Sequential mutations in an antibody Fv directed at a Myxococcota carrier domain

E16 of the target was the most distinctive residue of this site: an acid on a helix, contacted by both antibody chains at once. The target was a carrier domain-containing protein from Myxococcota, and the binder an antibody Fv. Structures and binding effects alike were computed by a structure prediction model, not measured. Residues are numbered sequentially along each chain, and the prefixes H: and L: mark the binder's heavy and light chains; target residues carry no prefix.

Target sequence: MDRTKLLVFFHAEASEIAERDLGHATEDTLIADLGLDSLSVLELVGSLERELALELPTEALDGVETIGQLFDVIEARAPHARAS

Starting binder: VH: DVQLQESGPSLVKPSQTLSLTCSVTGDSITSGYWSWIRKFPGNRLEYMGYVSYDGSTEYNPSLKSRISITRDTSKNQYYLDLNSVTTEDTATYYCANLRRGYWGQGTLVTVSA VL: DIVLTQSPATLSVTPGNSVSLSCRASQSIGYSVHWYQQKSHESPRLLIKYALLLESGIPSRFSGSGSGTDFTLSINSVETEDFGMYFCQQRAKGQYTFGGGTKLEIK

Modelled complex:
Amino acid sequence: MDRTKLLVFFHAEASEIAERDLGHATEDTLIADLGLDSLSVLELVGSLERELALELPTEALDGVETIGQLFDVIEARAPHARAS
Amino acid sequence: DVQLQESGPSLVKPSQTLSLTCSVTGDSITSGYWSWIRKFPGNRLEYMGYVSYDGSTEYNPSLKSRISITRDTSKNQYYLDLNSVTTEDTATYYCANLRRGYWGQGTLVTVSA
Amino acid sequence: DIVLTQSPATLSVTPGNSVSLSCRASQSIGYSVHWYQQKSHESPRLLIKYALLLESGIPSRFSGSGSGTDFTLSINSVETEDFGMYFCQQRAKGQYTFGGGTKLEIK
Repeated sequence: MDRTKLLVFFHAEASEIAERDLGHATEDTLIADLGLDSLSVLELVGSLERELALELPTEALDGVETIGQLFDVIEARAPHARAS
Repeated sequence: DVQLQESGPSLVKPSQTLSLTCSVTGDSITSGYWSWIRKFPGNRLEYMGYVSYDGSTEYNPSLKSRISITRDTSKNQYYLDLNSVTTEDTATYYCANLRRGYWGQGTLVTVSA
Repeated sequence: DIVLTQSPATLSVTPGNSVSLSCRASQSIGYSVHWYQQKSHESPRLLIKYALLLESGIPSRFSGSGSGTDFTLSINSVETEDFGMYFCQQRAKGQYTFGGGTKLEIK
């Protein structure tokens, strides 16, 4: 999944979990600014793991603040990360 | 494999409460959204409501006065109670996790005197 | 309340031809549209999520497009196994609703 589609998935899934329109978001958006509580964030991470067939353990997310940083971690952990 | 299985009565009398159980295996109901959907004669689907990973619920406003969705995480089951049924509630009832694409097989519930 | 209107109600097609099914929302819902197929005597099957994303195990002849209020499910070269009901569903704003469905039938 390219980063454009990954952003669509992330934002739409987060909005559905939050049950509200989260407004405009980009890769520079701070995840904390989405206003999700800790259980909602765990559910969102679980949804990403299922969609992408990869593991995102808590320690892999250390230091992740923006949506783009999360996507960097995802790309680094994808089975064919940087294959192209 | 994840499986969802509806169980409960197939015939309910008007004014009674329709009660169904969804038994979930292969996944935990403490993650995700666990829904009830029904299909009326004529192939119309109606979303009824869910219970979520934290136990919170959301209901279709048209059913809000009559519906309750609850769960038992120790049994990995969730439940539908629909009060004061009429013949208009005759439908095939599904439990589902819509985001993950899991559906039960469906159970036909007929409301008849 | 968000209403989803699917058109056409019935679509007749000869196998091998391609079709497009429409779902229109009464207000903007971003990408929060999901497509299901239901064949006779079966449970619904998720095909497309978030308007664009093909579900794992679904044939690549299925695709989704659109955002906002206008959404399309496309089936390239319809196969005989594709006949049945197709529903769109939205999950925006804390309420889930289904469209009325499109019946895909053999011409």

In the starting model, H:R99 and L:R91 formed salt bridges with E16, and L:Y50, L:S32 and L:H34 hydrogen-bonded to it. The light chain also covered a greasy patch around V8 and F9, while the heavy chain reached E19, L39, E43 and R50. Each mutant below was built on the running best, which at first was this starting design.

The first mutant was L:Y31I/L:K93P. L:Y31, in CDR-L1, lay against V8, and L:K93, in CDR-L3, only grazed E19. This binder was predicted to bind far more weakly than the running best. No reliable placement emerged, so the new contacts are unknown. Proline is rigid and uncharged, which may have cost the loop both its shape and a favorable charge near E19. The starting design was retained.

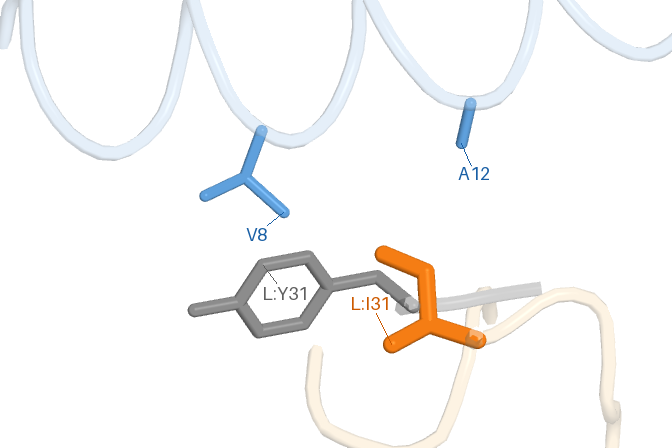
Close-up of L:Y31I, with the old side chain gray, the new one orange, and target residues V8 and A12 blue. The close-ups each come from a single predicted structure, whose polar contacts are dashed; the text counts only contacts that most of the models share.

Next came H:D27Y/H:Y53S/L:G94N. H:D27 (CDR-H1) held a salt bridge with R50, H:Y53 (CDR-H2) covered L39 and E43 and hydrogen-bonded to S40, and L:G94 (CDR-L3) lightly met E19. My guess, following the model, is that this trio weakened binding severely. The pose was too uncertain to read contacts from. Serine is probably too small to cover L39 as tyrosine did, though the three mutations were not separated. The running best stood.

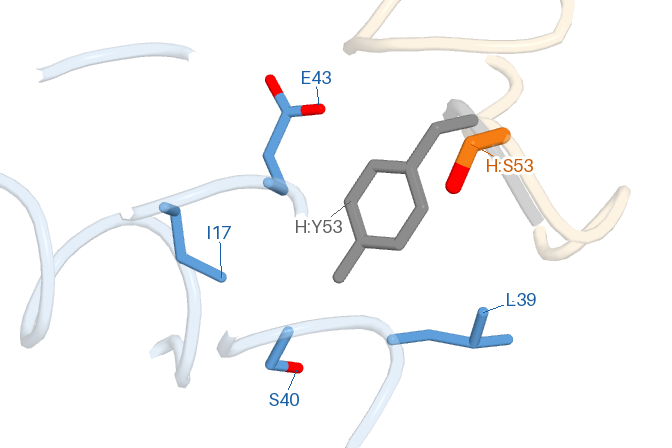
Close-up of H:Y53S, laid onto the earlier design's pose, with target residues I17, L39, S40 and E43.

The mutant H:D27K/H:R99S changed two charged positions. H:D27 paired with R50; H:R99, in CDR-H3, formed salt bridges with E13 and E16, lay along E16 and hydrogen-bonded to its backbone. With both mutations applied, contact with the target was expected to weaken greatly. Again the model offered no trustworthy pose. The likely reason is charge: lysine would face R50 with a like charge, and serine cannot neutralize the two glutamates. Neither mutation was carried forward.

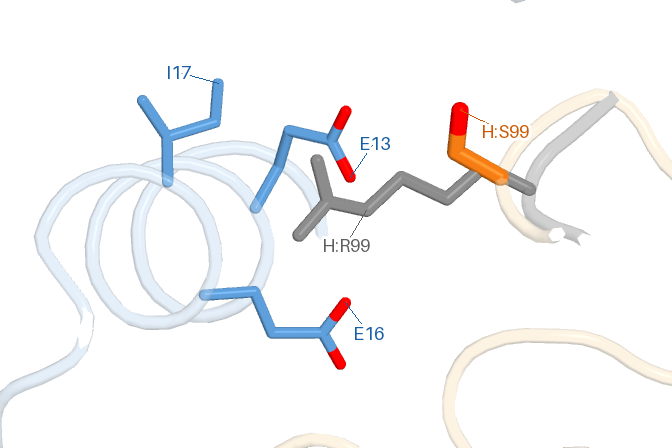
Close-up of H:R99S, laid onto the earlier design's pose, with target residues E13, E16 and I17.

H:G32N/H:Y102F followed. H:G32, in CDR-H1, hydrogen-bonded to E43 through its own backbone, and H:Y102, in CDR-H3, made slight contact with R50. Re these mutations on this binder, the prediction was much looser binding to the target. No dependable interface was modelled, so contacts cannot explain the result; the side chain that asparagine adds may have crowded the spot glycine left open. The starting design remained the running best.

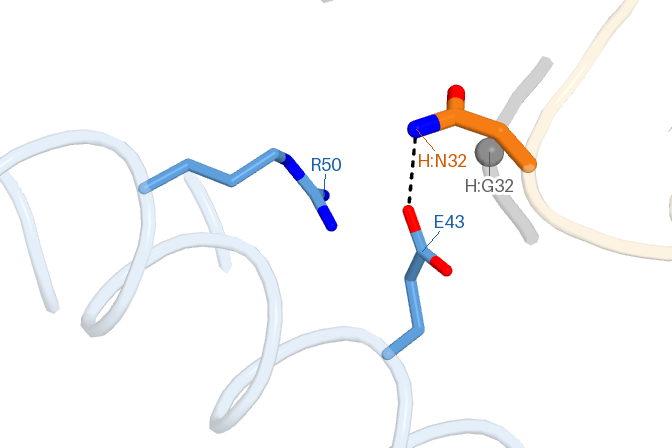
Close-up of H:G32N, with target residues E43 and R50.

In H:D54R/L:L52I, both original residues were peripheral: H:D54 (CDR-H2) skimmed L39, and L:L52 (CDR-L2) skimmed V8. This binder was predicted to bind more strongly than the running best. H:R54 now formed a salt bridge with D37, lay over L39 and hydrogen-bonded to S40, while L:I52 settled against V8. Opposite charge at D37 probably helped, but the two mutations were not tested apart. Both were carried forward.

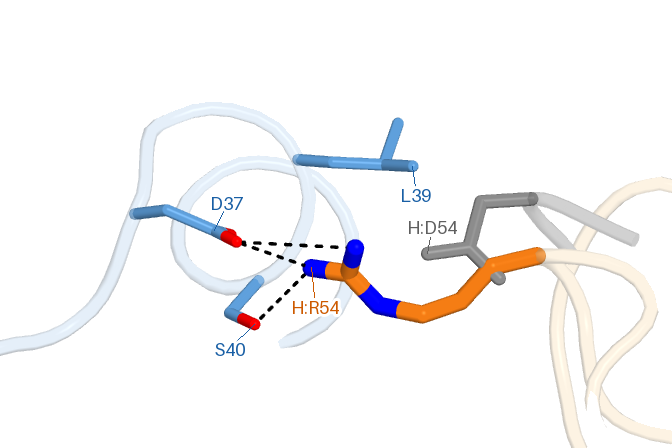
Close-up of H:D54R, with target residues D37, L39 and S40.

L:S32P/L:L53Y altered two light-chain loops. L:S32 (CDR-L1) hydrogen-bonded to E16, and L:L53 (CDR-L2) sat on K5 and F9. My guess, again from the model, is that the pair weakened binding by a wide margin. The binder could not be placed with confidence. Proline's stiffness or tyrosine's greater bulk may have upset the fit, and the result does not say which. The running best was unchanged.

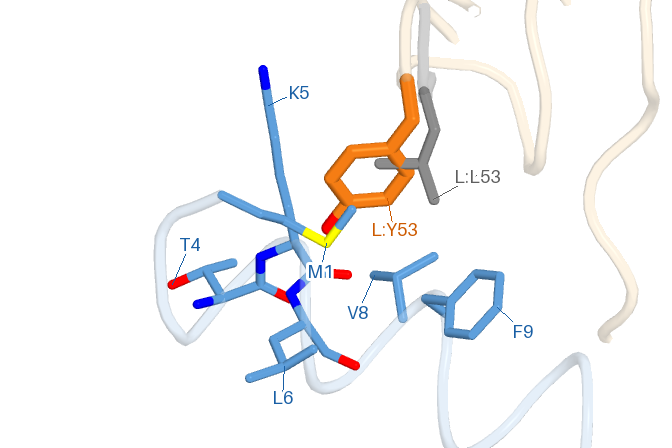
Close-up of L:L53Y, laid onto the earlier design's pose, with target residues M1, T4, K5, L6, V8 and F9.

The mutant H:S31G/L:Y50I/L:I52Q touched three loops. H:S31 (CDR-H1) made marginal contact with E43 and R50. L:Y50 (CDR-L2) covered F9, A12, E13 and E16 and hydrogen-bonded to both glutamates, and L:I52 rested on V8. When these mutations were applied, contact with the target was predicted to weaken drastically. No firm pose was left to inspect. Isoleucine cannot hydrogen-bond to E13 or E16 through its side chain, a plausible part of the loss. All three were dropped.

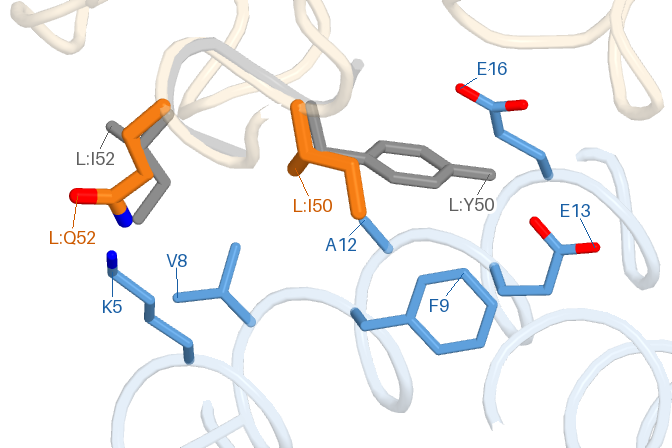
Close-up of L:Y50I/L:I52Q, laid onto the earlier design's pose, with target residues K5, V8, F9, A12, E13 and E16.

H:Y33S/H:S52N came next. H:Y33, in CDR-H1, lay on I17 and hydrogen-bonded to its backbone; H:S52, in CDR-H2, had no stable contact. Re this pair on the binder, tighter binding to the target was predicted. H:S33 touched nothing consistently and H:N52 just reached E19, but H:Y53 now covered I17 and H:R99 gained a salt bridge with E43. Hydrogen bonds from L:S32 and L:H34 to E16 disappeared. The smaller serine may have made room for H:Y53 at I17. Both mutations joined the running best.

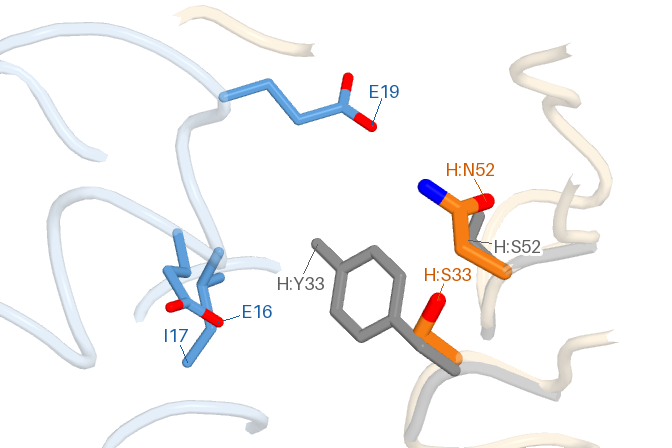
Close-up of H:Y33S/H:S52N, with target residues E16, I17 and E19.

L:Y31M/L:R91H was then evaluated. L:Y31 covered V8, and L:R91, in CDR-L3, lay on E16 and formed a salt bridge with it. This binder was predicted to bind about as strongly as the running best. L:M31 still covered V8, and L:H91 still lay on E16, with a hydrogen bond in place of the salt bridge; H:R99 lost its salt bridge with E43. The replacements probably kept enough of the original greasy and polar character. With no gain, neither was adopted.

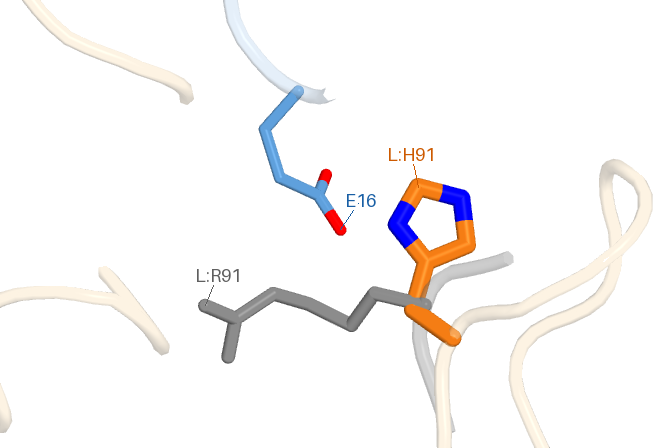
Close-up of L:R91H, with target residue E16.

The mutant H:N52D/H:Y53F/L:Y31R began from H:N52 grazing E19 and L:Y31 resting on V8. H:Y53 covered I17, L39 and E43, with hydrogen bonds to S40 and the backbone of I17. My guess, on the model's evidence, is that these mutations weakened binding heavily. H:D52 set a like charge near E19, H:F53 kept its coverage but lost both hydrogen bonds, and L:R31 hardly met V8. The salt bridges H:D27 to R50 and H:R54 to D37 also vanished, although L:S32 and L:H34 regained hydrogen bonds to E16. Repulsion at E19 was one likely contributor. The running best was kept.

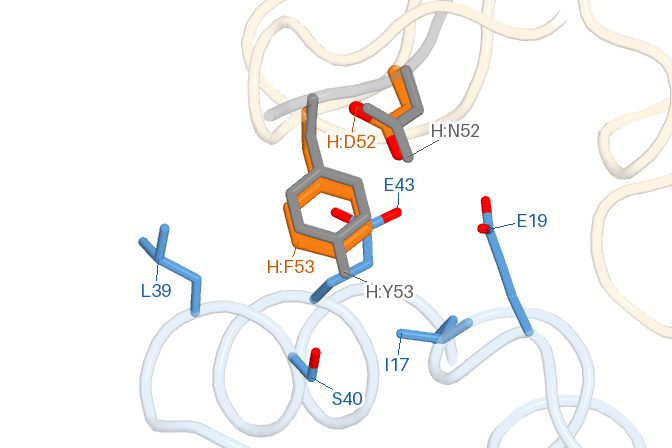
Close-up of H:Y53F/H:N52D, with target residues I17, E19, L39, S40 and E43.

H:D27F/H:S31T returned to CDR-H1, where H:D27 paired with R50 and H:S31 brushed E43 and R50. With these mutations in place, contact with the target was expected to weaken, plainly though not drastically. H:F27 lay against R50 and H:T31 behaved like the serine before it. L:S32 and L:H34 gained hydrogen bonds to E16, but H:R99 no longer lay along that residue. Phenylalanine has no charge to offer R50, which may explain the drop. Neither mutation was retained.

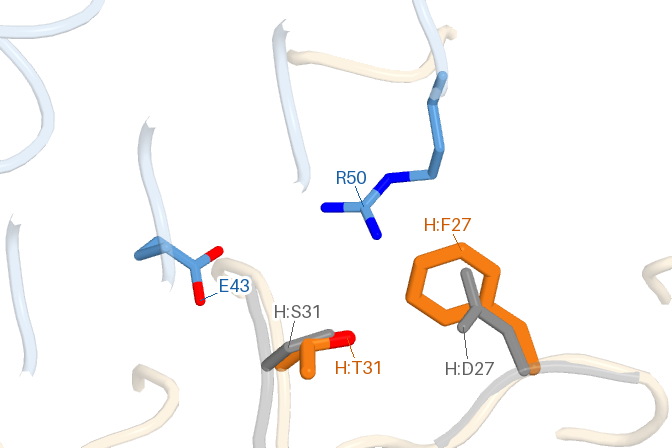
Close-up of H:D27F/H:S31T, with target residues E43 and R50.

L:Y31F/L:I52R/L:L53Q changed the light chain's greasy contacts: L:Y31 and L:I52 on V8, and L:L53 on K5 and F9. Re these three on this binder, far looser binding was predicted. The modelled complex was too unsure to yield contacts. Arginine and glutamine are polar and probably suited V8 and F9 poorly. The running best did not change.

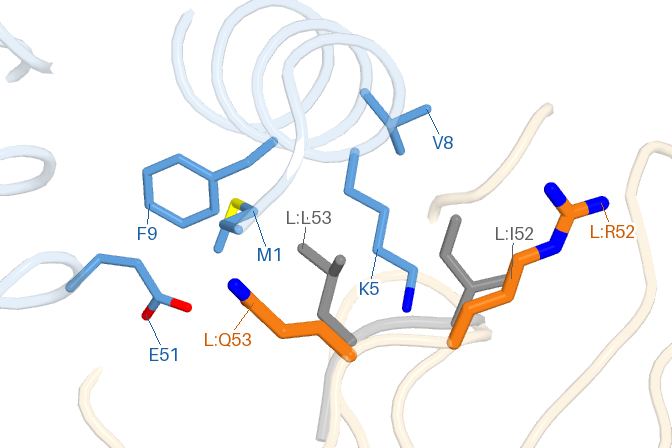
Close-up of L:L53Q/L:I52R, laid onto the earlier design's pose, with target residues M1, K5, V8, F9 and E51.

In H:R54I/L:Y50R, H:R54 was the partner of D37, L39 and S40, and L:Y50 covered F9, A12, E13 and E16 with hydrogen bonds to the two glutamates. This binder was predicted to bind much more weakly than the running best. Its position on the target was not resolved credibly. Isoleucine cannot form a salt bridge with D37, one probable cost. Both mutations were set aside.

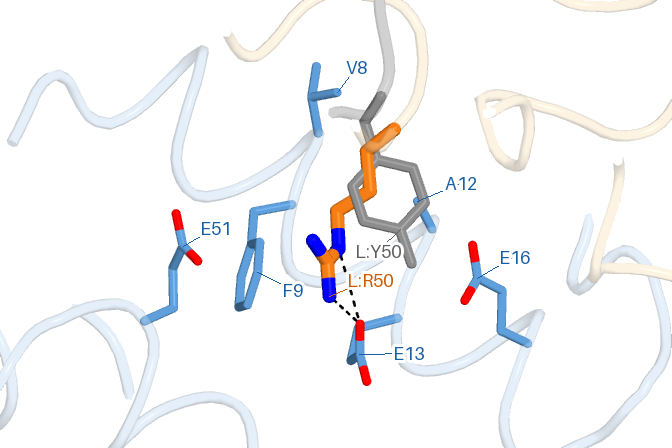
Close-up of L:Y50R, with target residues V8, F9, A12, E13, E16 and E51.

H:Y50I/L:I52L paired a CDR-H2 tyrosine that hydrogen-bonded to E19 with the isoleucine on V8, here returned to the starting leucine. My guess, from the prediction, is that the pair weakened binding strongly. Neither new residue held a steady contact, H:E58 came near E19 with a like charge, and H:R99 no longer lay along E16, though L:S32 regained its hydrogen bond there. Isoleucine's inability to hydrogen-bond to E19 may have mattered. The running best stayed.

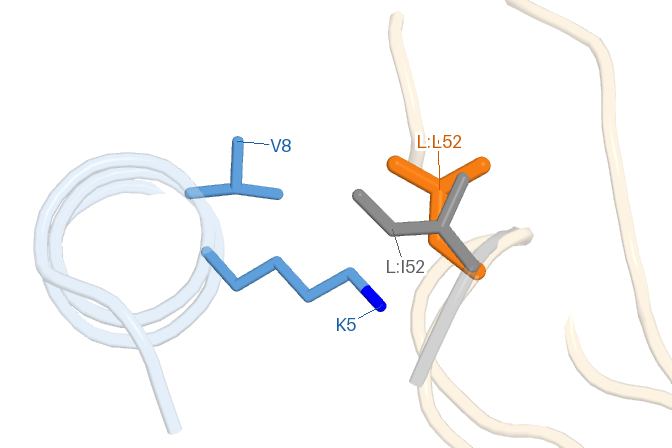
Close-up of L:I52L, with target residues K5 and V8.

H:Y53I/H:E58R/L:G30K started from H:Y53 covering I17, L39 and E43 and hydrogen-bonding to S40 and the backbone of I17. H:E58 (CDR-H2) and L:G30 (CDR-L1) had no steady contact. With all three applied, contact with the target was predicted to strengthen. H:I53 still covered L39 and E43, H:R58 formed a salt bridge with E19, and L:K30 formed one with D21. Contacts from H:D27 to R50 and from H:G32 to E43 were lost. New positive charges beside acids probably outweighed those losses. All three were carried forward.

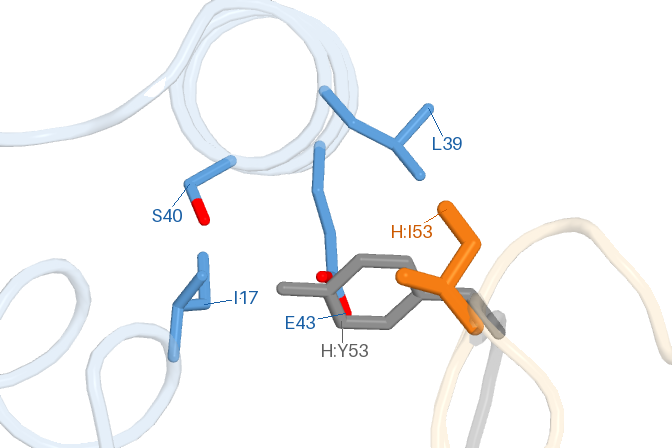
Close-up of H:Y53I, with target residues I17, L39, S40 and E43.

L:Y31H/L:A92Y combined the tyrosine on V8 with a CDR-L3 alanine that had no stable contact. Re this pair on the binder, binding was predicted to be about the same as the running best. L:H31 still covered V8, L:Y92 lay on D21 and hydrogen-bonded to it, and L:K93 moved against R20. The contacts do not explain why these additions brought no gain. The pair was not adopted.

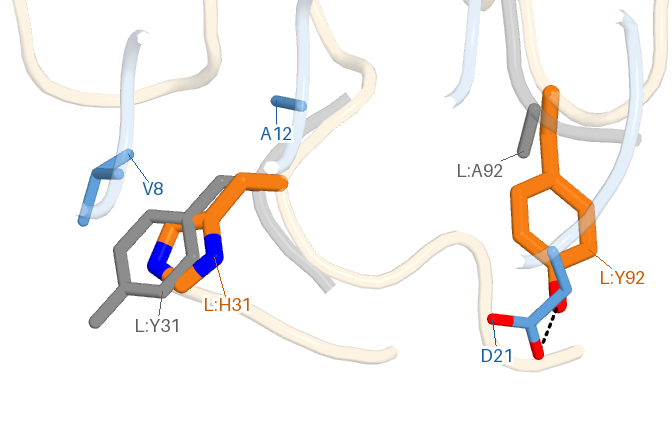
Close-up of L:Y31H/L:A92Y, with target residues V8, A12 and D21.

The overall best was therefore the binder carrying H:Y33S/H:S52N/H:Y53I/H:D54R/H:E58R and L:G30K/L:L52I, predicted to bind far more strongly than the starting design.

Final binder: VH: DVQLQESGPSLVKPSQTLSLTCSVTGDSITSGSWSWIRKFPGNRLEYMGYVNIRGSTRYNPSLKSRISITRDTSKNQYYLDLNSVTTEDTATYYCANLRRGYWGQGTLVTVSA VL: DIVLTQSPATLSVTPGNSVSLSCRASQSIKYSVHWYQQKSHESPRLLIKYAILLESGIPSRFSGSGSGTDFTLSINSVETEDFGMYFCQQRAKGQYTFGGGTKLEIK

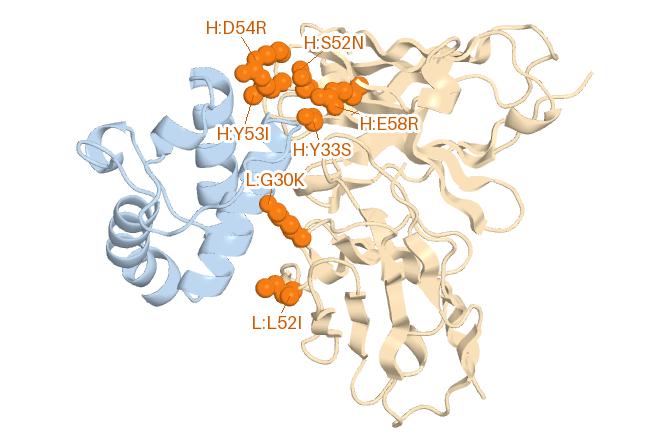
The whole final complex, target pale blue and binder pale orange, with side chains that differ from the start as orange spheres.

Overall, the predictions favored a binder that set positive charge against this target's acids and greasy side chains against its hydrophobic patch. Arginine at H:54 and H:58 and lysine at L:30 answered D37, E19 and D21, while H:R99 and L:R91 served the E13, E16 and E43 region; histidine at L:91 was tolerated in the one mutant that carried it. L:Y50 appeared to need both its breadth and its hydrogen bonds, since isoleucine and arginine there each appeared only in failing mutants. Isoleucine at L:52 and leucine at L:53 suited V8 and F9, whereas polar replacements appeared only in failures. L:31 was more forgiving, accepting methionine or histidine at no predicted cost. At H:53, isoleucine was favored over serine for covering L39. Acid at H:52, near E19, and loss of the acid at H:27, near R50, are best avoided, though the H:27 salt bridge was itself absent from the best model. Because mutations were always tested in groups, these position-by-position lessons remain tentative.